Researcher: The target is an HdeA/HdeB family chaperone from Aestuariivirga sp.: MTMQRTLAAAAISALAFAMPAAAETVDMATVKCAELETMKEDEVNFMFSWLLGYAGGQASDTTIDLGSMDSVGKSIGEYCAENPDVGLVSAVTYVLSE

The starting nanobody is: QVQLVESGGGLVQTGDSLRLSCAASGRTSRTRAMGWFRQAPGKERELVAAINLGSGSTYYADFAKGRFTISRDNAKNMLYLRMSSLKPEDTAVYYCAASGLSNPRTLGFFASYWGQGTQVTVSS

This is the structural model for those sequences.
Amino acid sequence: MTMQRTLAAAAISALAFAMPAAAETVDMATVKCAELETMKEDEVNFMFSWLLGYAGGQASDTTIDLGSMDSVGKSIGEYCAENPDVGLVSAVTYVLSE
Amino acid sequence: QVQLVESGGGLVQTGDSLRLSCAASGRTSRTRAMGWFRQAPGKERELVAAINLGSGSTYYADFAKGRFTISRDNAKNMLYLRMSSLKPEDTAVYYCAASGLSNPRTLGFFASYWGQGTQVTVSS
Repeated sequence: MTMQRTLAAAAISALAFAMPAAAETVDMATVKCAELETMKEDEVNFMFSWLLGYAGGQASDTTIDLGSMDSVGKSIGEYCAENPDVGLVSAVTYVLSE
Repeated sequence: QVQLVESGGGLVQTGDSLRLSCAASGRTSRTRAMGWFRQAPGKERELVAAINLGSGSTYYADFAKGRFTISRDNAKNMLYLRMSSLKPEDTAVYYCAASGLSNPRTLGFFASYWGQGTQVTVSS
């Protein structure tokens, strides 16, 4: 998928345009796995760019392995399909810590 | 796990129709979305069409709208792609994919299983 292969540039631009109005804030910890079921592709790209950055920050790790993105997506999909009520931040953190 | 096997590809003429099939086997009860992707030589794999297996809700790439139809038969664990008005630009290997998430719009990101592909060649 072209979108997945060009993750950083295209995803950030598209999702920034589509995000809620500037006056609104969202606590990402409240976003559940089940919400993946209704997201658009641009929303997924933005959300995972943010979550990977958050996880990297928590680990003091400024690197990103672009070669593992398909595997990360597969693992998150598998985990979230079985855990719809789990927070998405927790799910991504769990998948990356394995 | 889930195995996906595509069939129905081949050599056809511009303007022809072709139906691709994908047989899913194994632990298919957790599969909630399926779809078709294609990859032409020197190009990246791209979504063609996807379907929510439960609701039947579909999503199509722009180039497929009006020409291609995705459908499924849940009782037989089959996914289909009917392609009509084929053009040389449709020449590619076509892959079946499946995910435990039901959202067809993001299947390419979350797919857990992929088939081996079936070649479609459209001559002028």

How does it sit?

Modeller: Structures and outcomes here are all computed, with nothing measured experimentally. Numbering runs sequentially along each chain, without an antibody scheme. The nanobody lays CDR3 against the target's helices. Its L101, T106, F109 and F110 cover a largely nonpolar patch including target L36, V44, F48 and G77. Polar contacts surround this: binder S102 and N103 with target E37, S112 with E78, and CDR1's R30 with E82.

Researcher: Take N103L. The asparagine hydrogen-bonds to the target backbone at L36, E37 and M39.

Modeller: That candidate is predicted to bind worse, with no reliable placement. Leucine is similar in size, but its side chain cannot hydrogen-bond, which probably costs an anchor.

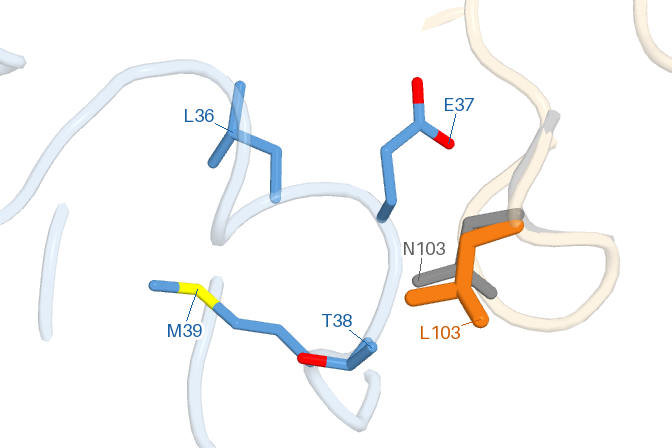
N103L overlaid on the earlier pose near target L36, E37 and M39, with the old side chain gray, the new orange and the target blue. Throughout, dashed lines are the polar contacts of just the one model drawn; some don't hold up in repeat predictions, and the text doesn't count them.

Researcher: What about F110Y? The phenylalanine rests against target L36, V44, F48 and G77.

Modeller: Predicted binding is weaker, and the pose is uncertain. This greasy site may have neither room nor a partner for a hydroxyl.

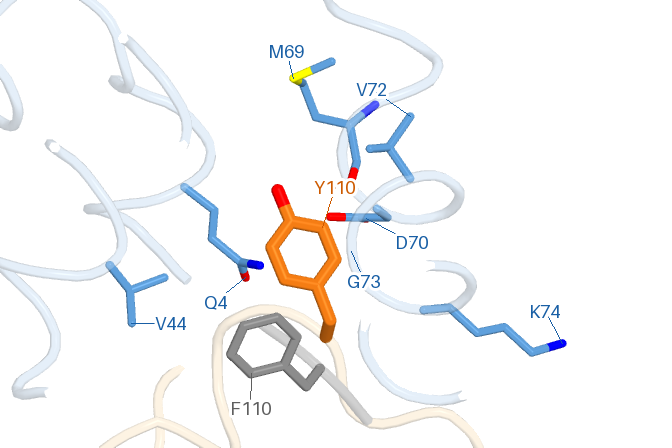
F110Y overlaid on the earlier pose near target V44 and G73.

Researcher: And R30K+L101S+N103R? R30 pairs with target E82, L101 touches L36, E37, G77 and A81, and N103 holds the target's backbone.

Modeller: It is predicted to bind more weakly and finds no convincing position. Lost leucine packing or lost asparagine bonds could explain it, but the effects can't be separated.

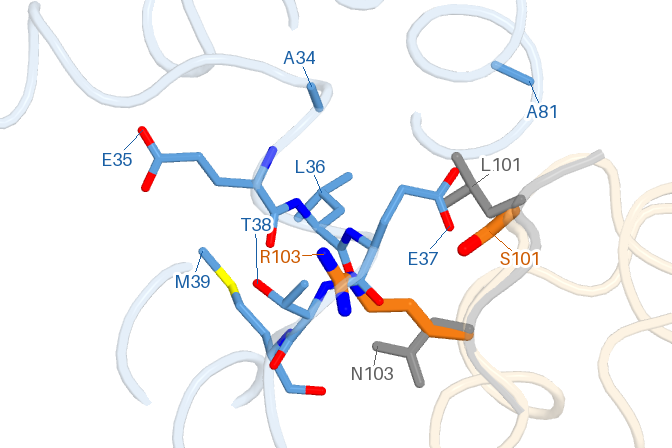
N103R and L101S overlaid on the earlier pose near target L36, E37 and A81.

Researcher: F109Q+F110W? Both rings meet target V44 and F48.

Modeller: Predicted binding weakens, leaving the arrangement unclear. Glutamine gives up an aromatic surface, while tryptophan may be too bulky.

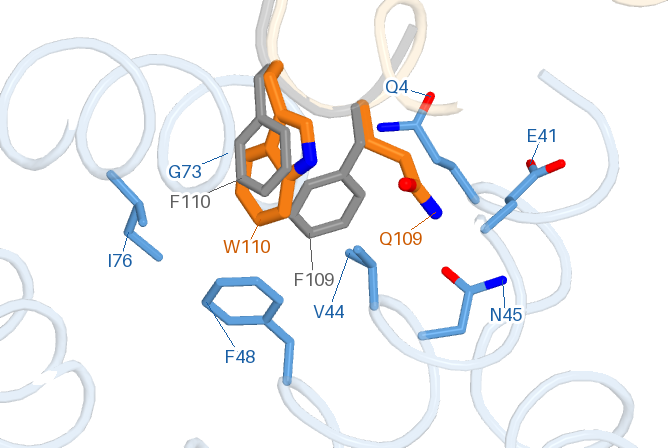
F110W and F109Q overlaid on the earlier pose near target V44 and F48.

Researcher: R105K? The arginine only grazes target T38 through E41.

Modeller: This is predicted to bind worse, without a dependable pose. The charge is preserved, and such faint contacts don't explain the loss.

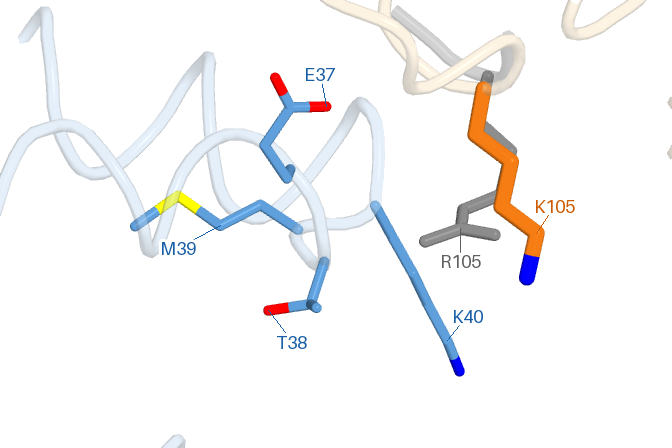
R105K beside target T38, M39 and K40.

Researcher: G100Q+N103R? The glycine just brushes target A81, while N103 makes its hydrogen bonds to the target's backbone.

Modeller: Predicted binding is weaker, and the placement is doubtful. Arginine may be too long to reproduce those bonds, though glutamine could also contribute.

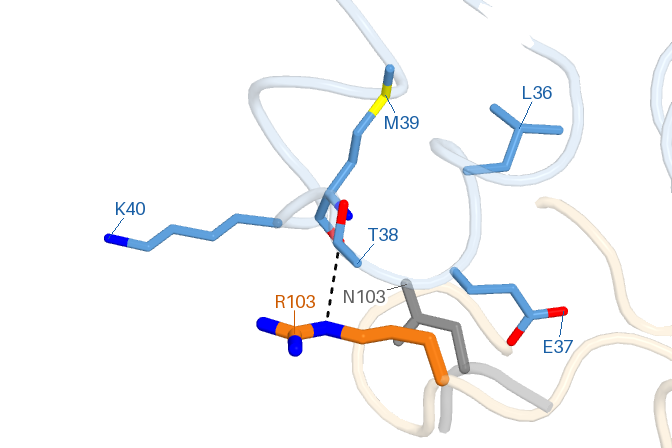
N103R beside target L36, E37 and M39.

Researcher: What does G100L do at that glycine near target A81?

Modeller: It is predicted to bind far more tightly and becomes the current lead. Leucine lies against target E78, probably filling space that glycine leaves empty. Even a charged residue offers methylene groups for packing.

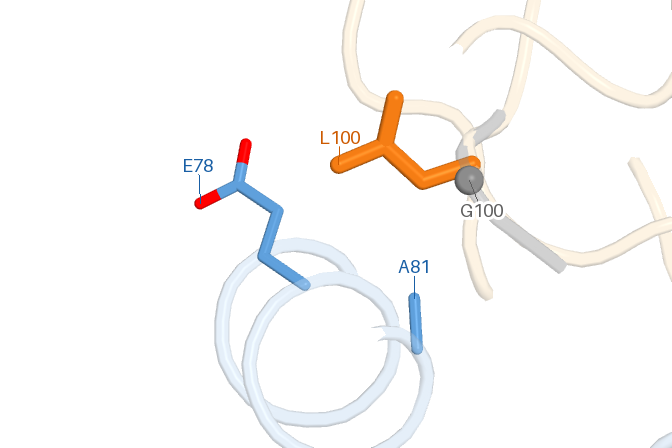
G100L beside target E78 and A81.

Researcher: On that lead, R30K+R105L+A111E? R30 pairs with target E82, R105 skims M39 and E41, and A111 skims K74.

Modeller: Predicted binding is much weaker, with no trustworthy pose. All three mutations alter charged groups, and a more negative CDR3 may suit this glutamate-rich surface poorly.

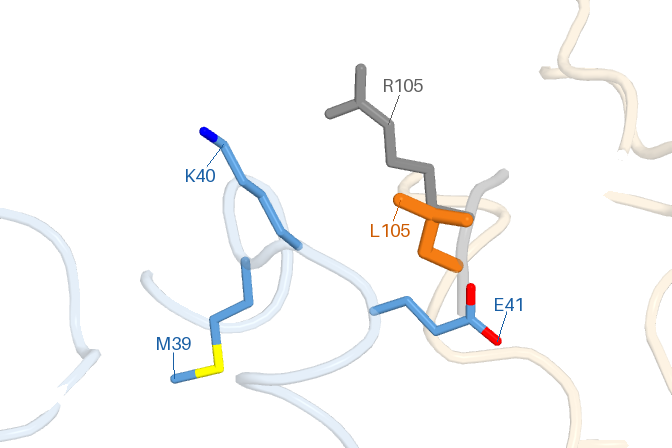
R105L beside target M39, K40 and E41.

Researcher: R105H+T106V+F109Y? In the current lead, R105 skims target M39 and E41, T106 touches V44, and F109 touches E41, V44 and N45.

Modeller: This candidate is predicted to bind far better, so all three mutations carry forward. H105 meets target K40, V106 stays on V44, and Y109 adds a hydrogen bond to N45. Elsewhere, binder Y59 gains a hydrogen bond to target E41, and F110 trades target F48 for G73. Valine plausibly suits its nonpolar neighbour and tyrosine the polar rim, but no single mutation can take the credit.

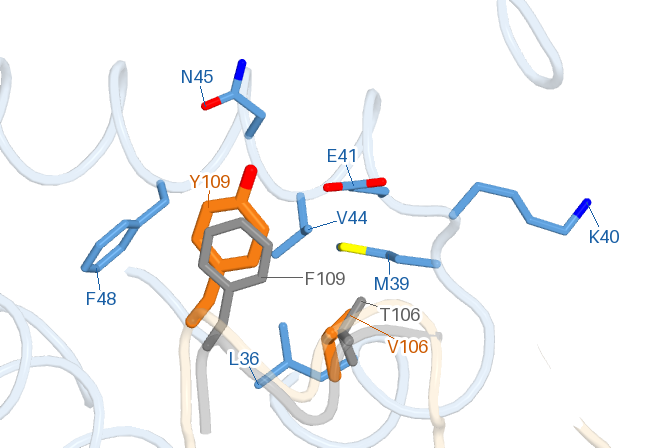
F109Y and T106V beside target V44, N45 and F48.

Researcher: R30A+Y59W+N103V? Those residues bond to target E82, E41 and the backbone around E37, respectively.

Modeller: Predicted binding is far weaker than the current lead's, and the pose is unresolved. Disturbing three polar contacts together is the likely cause.

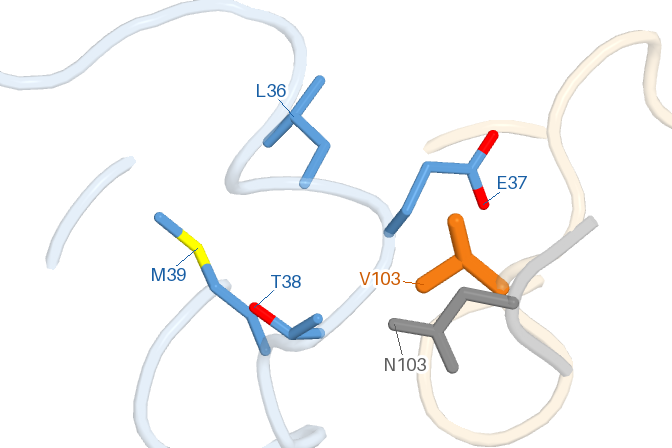
N103V overlaid on the earlier pose near target L36, E37 and M39.

Researcher: N103H alone, at the asparagine holding the target's backbone?

Modeller: It is predicted to bind much worse, with no credible placement. Histidine can hydrogen-bond, so polarity appears insufficient. The site probably needs the amide's particular geometry.

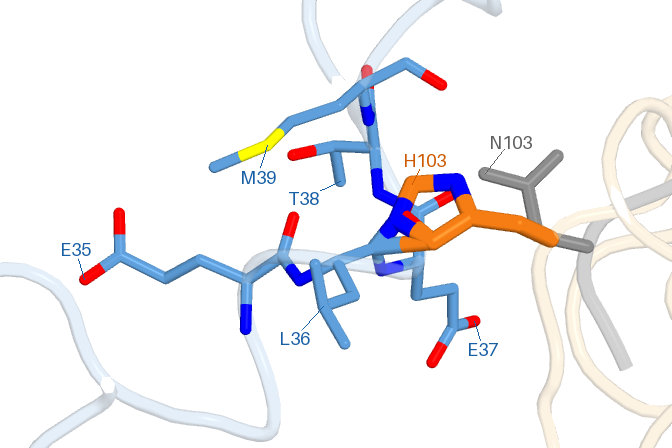
N103H beside target L36, E37 and M39.

Researcher: N103D+Y109L+S112K? Besides N103's backbone contacts, Y109 hydrogen-bonds to target N45, and S112 touches K74 and bonds to E78.

Modeller: Predicted binding drops sharply, and the orientation is uncertain. Aspartate lacks the amide's hydrogen-bond donor, leucine lacks the hydroxyl, and lysine might repel target K74. Any could matter.

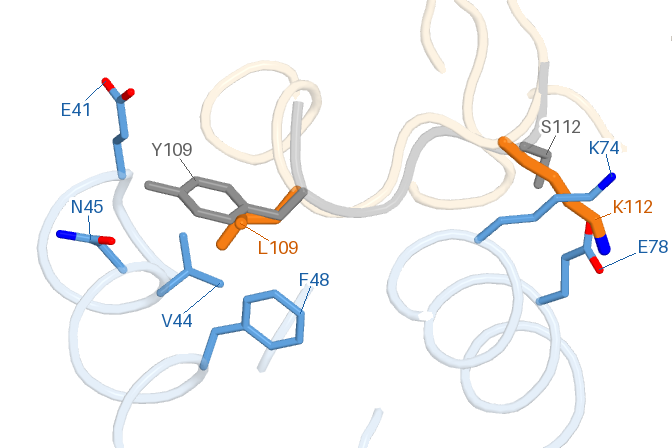
Y109L and S112K overlaid on the earlier pose near target N45, K74 and E78.

Researcher: L101G+S102A? The leucine covers target L36, E37, G77 and A81, and the serine hydrogen-bonds to E37.

Modeller: This pair is predicted to bind far more weakly and settles nowhere reliably. It removes a packing side chain and a hydroxyl, and glycine may also loosen the loop.

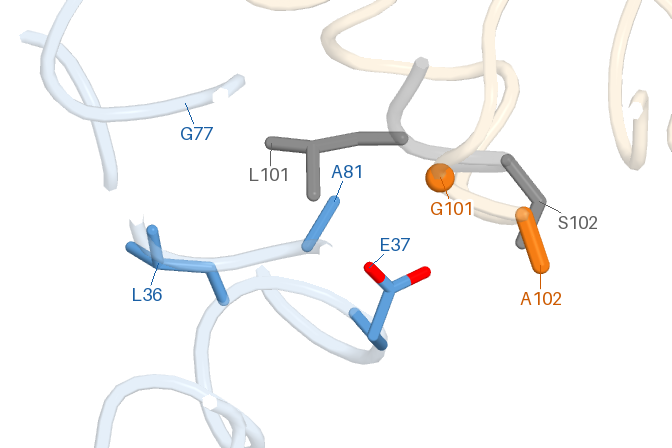
L101G and S102A beside target L36, E37, G77 and A81.

Researcher: Y59V+S102R? Y59, in CDR2, hydrogen-bonds to target E41, and S102 to E37.

Modeller: Predicted binding is stronger, making this the current lead. R102 keeps the backbone hydrogen bond to target E37 while lying against it and forming a salt bridge. V59 hardly reaches target E41, but H105 now touches and hydrogen-bonds to it, and F110 regains target F48. The charge pairing is a plausible contributor, although neither mutation appears alone.

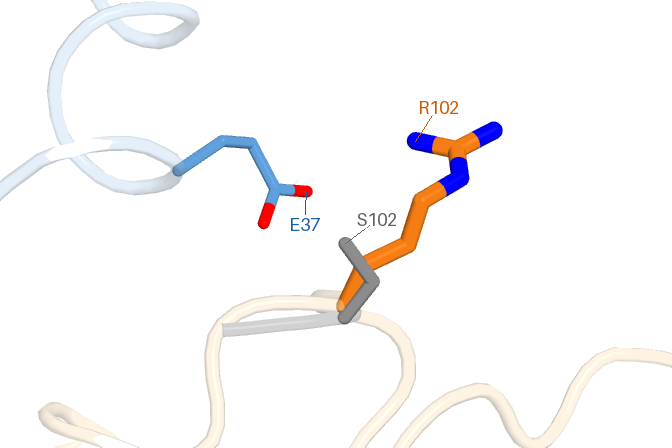
S102R beside target E37.

Researcher: R30F+N103Y+F110I? R30 pairs with target E82, N103 holds the target's backbone, and F110 spans L36, V44, F48, G73, I76 and G77.

Modeller: The candidate is predicted to bind far worse, with no clear pose. It probably sacrifices the salt bridge, the amide's bonds and the ring's broad fit together.

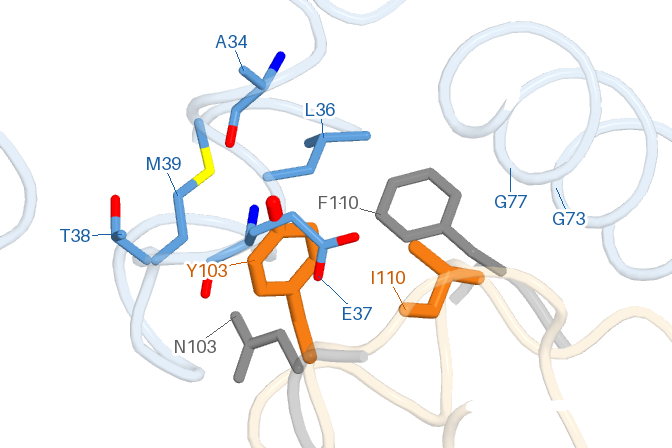
F110I and N103Y overlaid on the earlier pose near target L36, E37 and G77.

Researcher: S112A? The serine touches target K74 and E78, hydrogen-bonding to the latter.

Modeller: Predicted binding is essentially unchanged, so the current lead keeps serine. Alanine loses the E78 bond, but its backbone bonds to target K74. The hydroxyl seems dispensable.

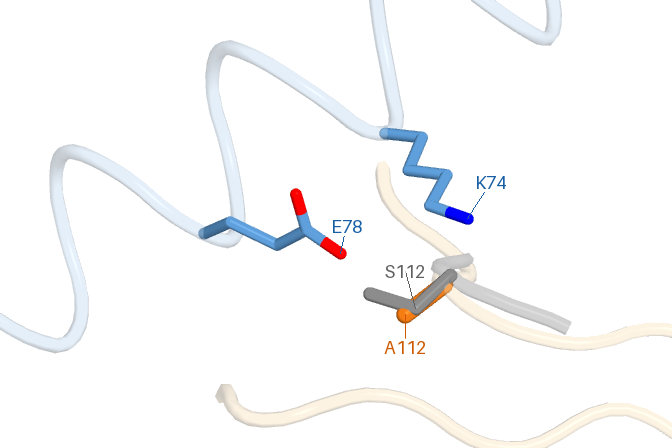
S112A beside target K74 and E78.

Researcher: L101V, where leucine meets target L36, E37, G77 and A81?

Modeller: It is predicted to bind much more weakly. Valine retains only the contact with target G77. Although still hydrophobic, it seems too short to bridge the two helices.

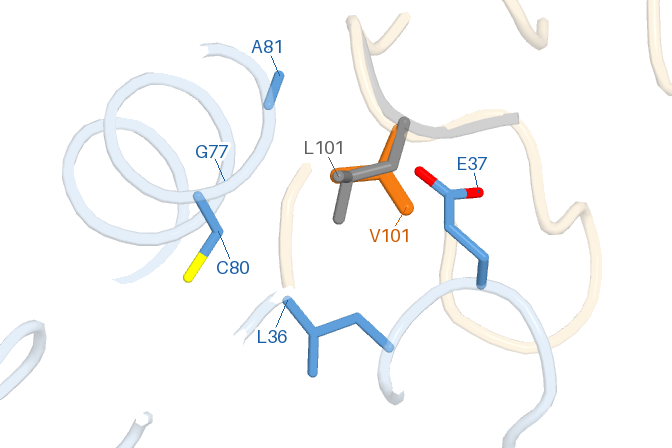
L101V beside target L36, E37, G77 and A81.

Researcher: Which design comes out best overall?

Modeller: The one carrying Y59V+G100L+S102R+R105H+T106V+F109Y. It is predicted to bind far better than the start, with a confidently modelled interface that also includes a salt bridge from framework R45 to target D70.

Its sequence is: QVQLVESGGGLVQTGDSLRLSCAASGRTSRTRAMGWFRQAPGKERELVAAINLGSGSTVYADFAKGRFTISRDNAKNMLYLRMSSLKPEDTAVYYCAASLLRNPHVLGYFASYWGQGTQVTVSS

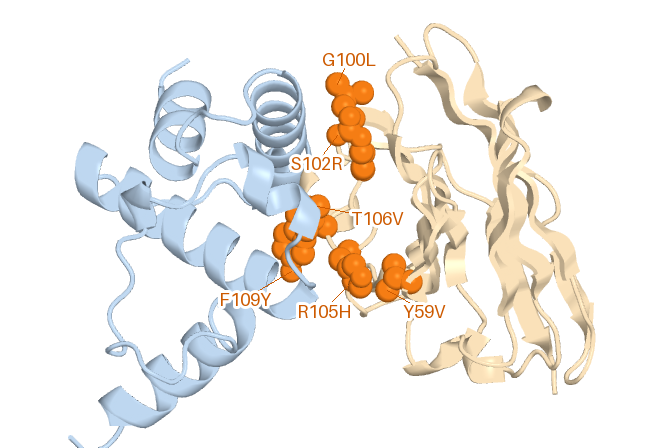
The whole final complex, with the target pale blue, the binder pale orange and side chains that differ from the start as orange spheres.

Researcher: So what does this target want from a binder?

Modeller: The predictions favor a well-fitted hydrophobic centre in CDR3: leucine at 101 reaching across the helices, phenylalanine at 110 on the patch around target L36 and F48, and leucine at 100 against target E78. Beside these, they favor asparagine at 103 for the target's backbone, since every candidate replacing it fares worse.

At the rim, they favor R102 against target E37, H105 at K40 and E41, V106 on V44, and Y109 at N45, though these gains come only in combinations. Binder R30 keeps its salt bridge to target E82, but its importance is never isolated. Position 112 accepts serine or alanine.

The predictions argue against shortening L101, adding a hydroxyl to F110 or substituting N103. Even conservative mutations can spoil the modelled fit at those positions.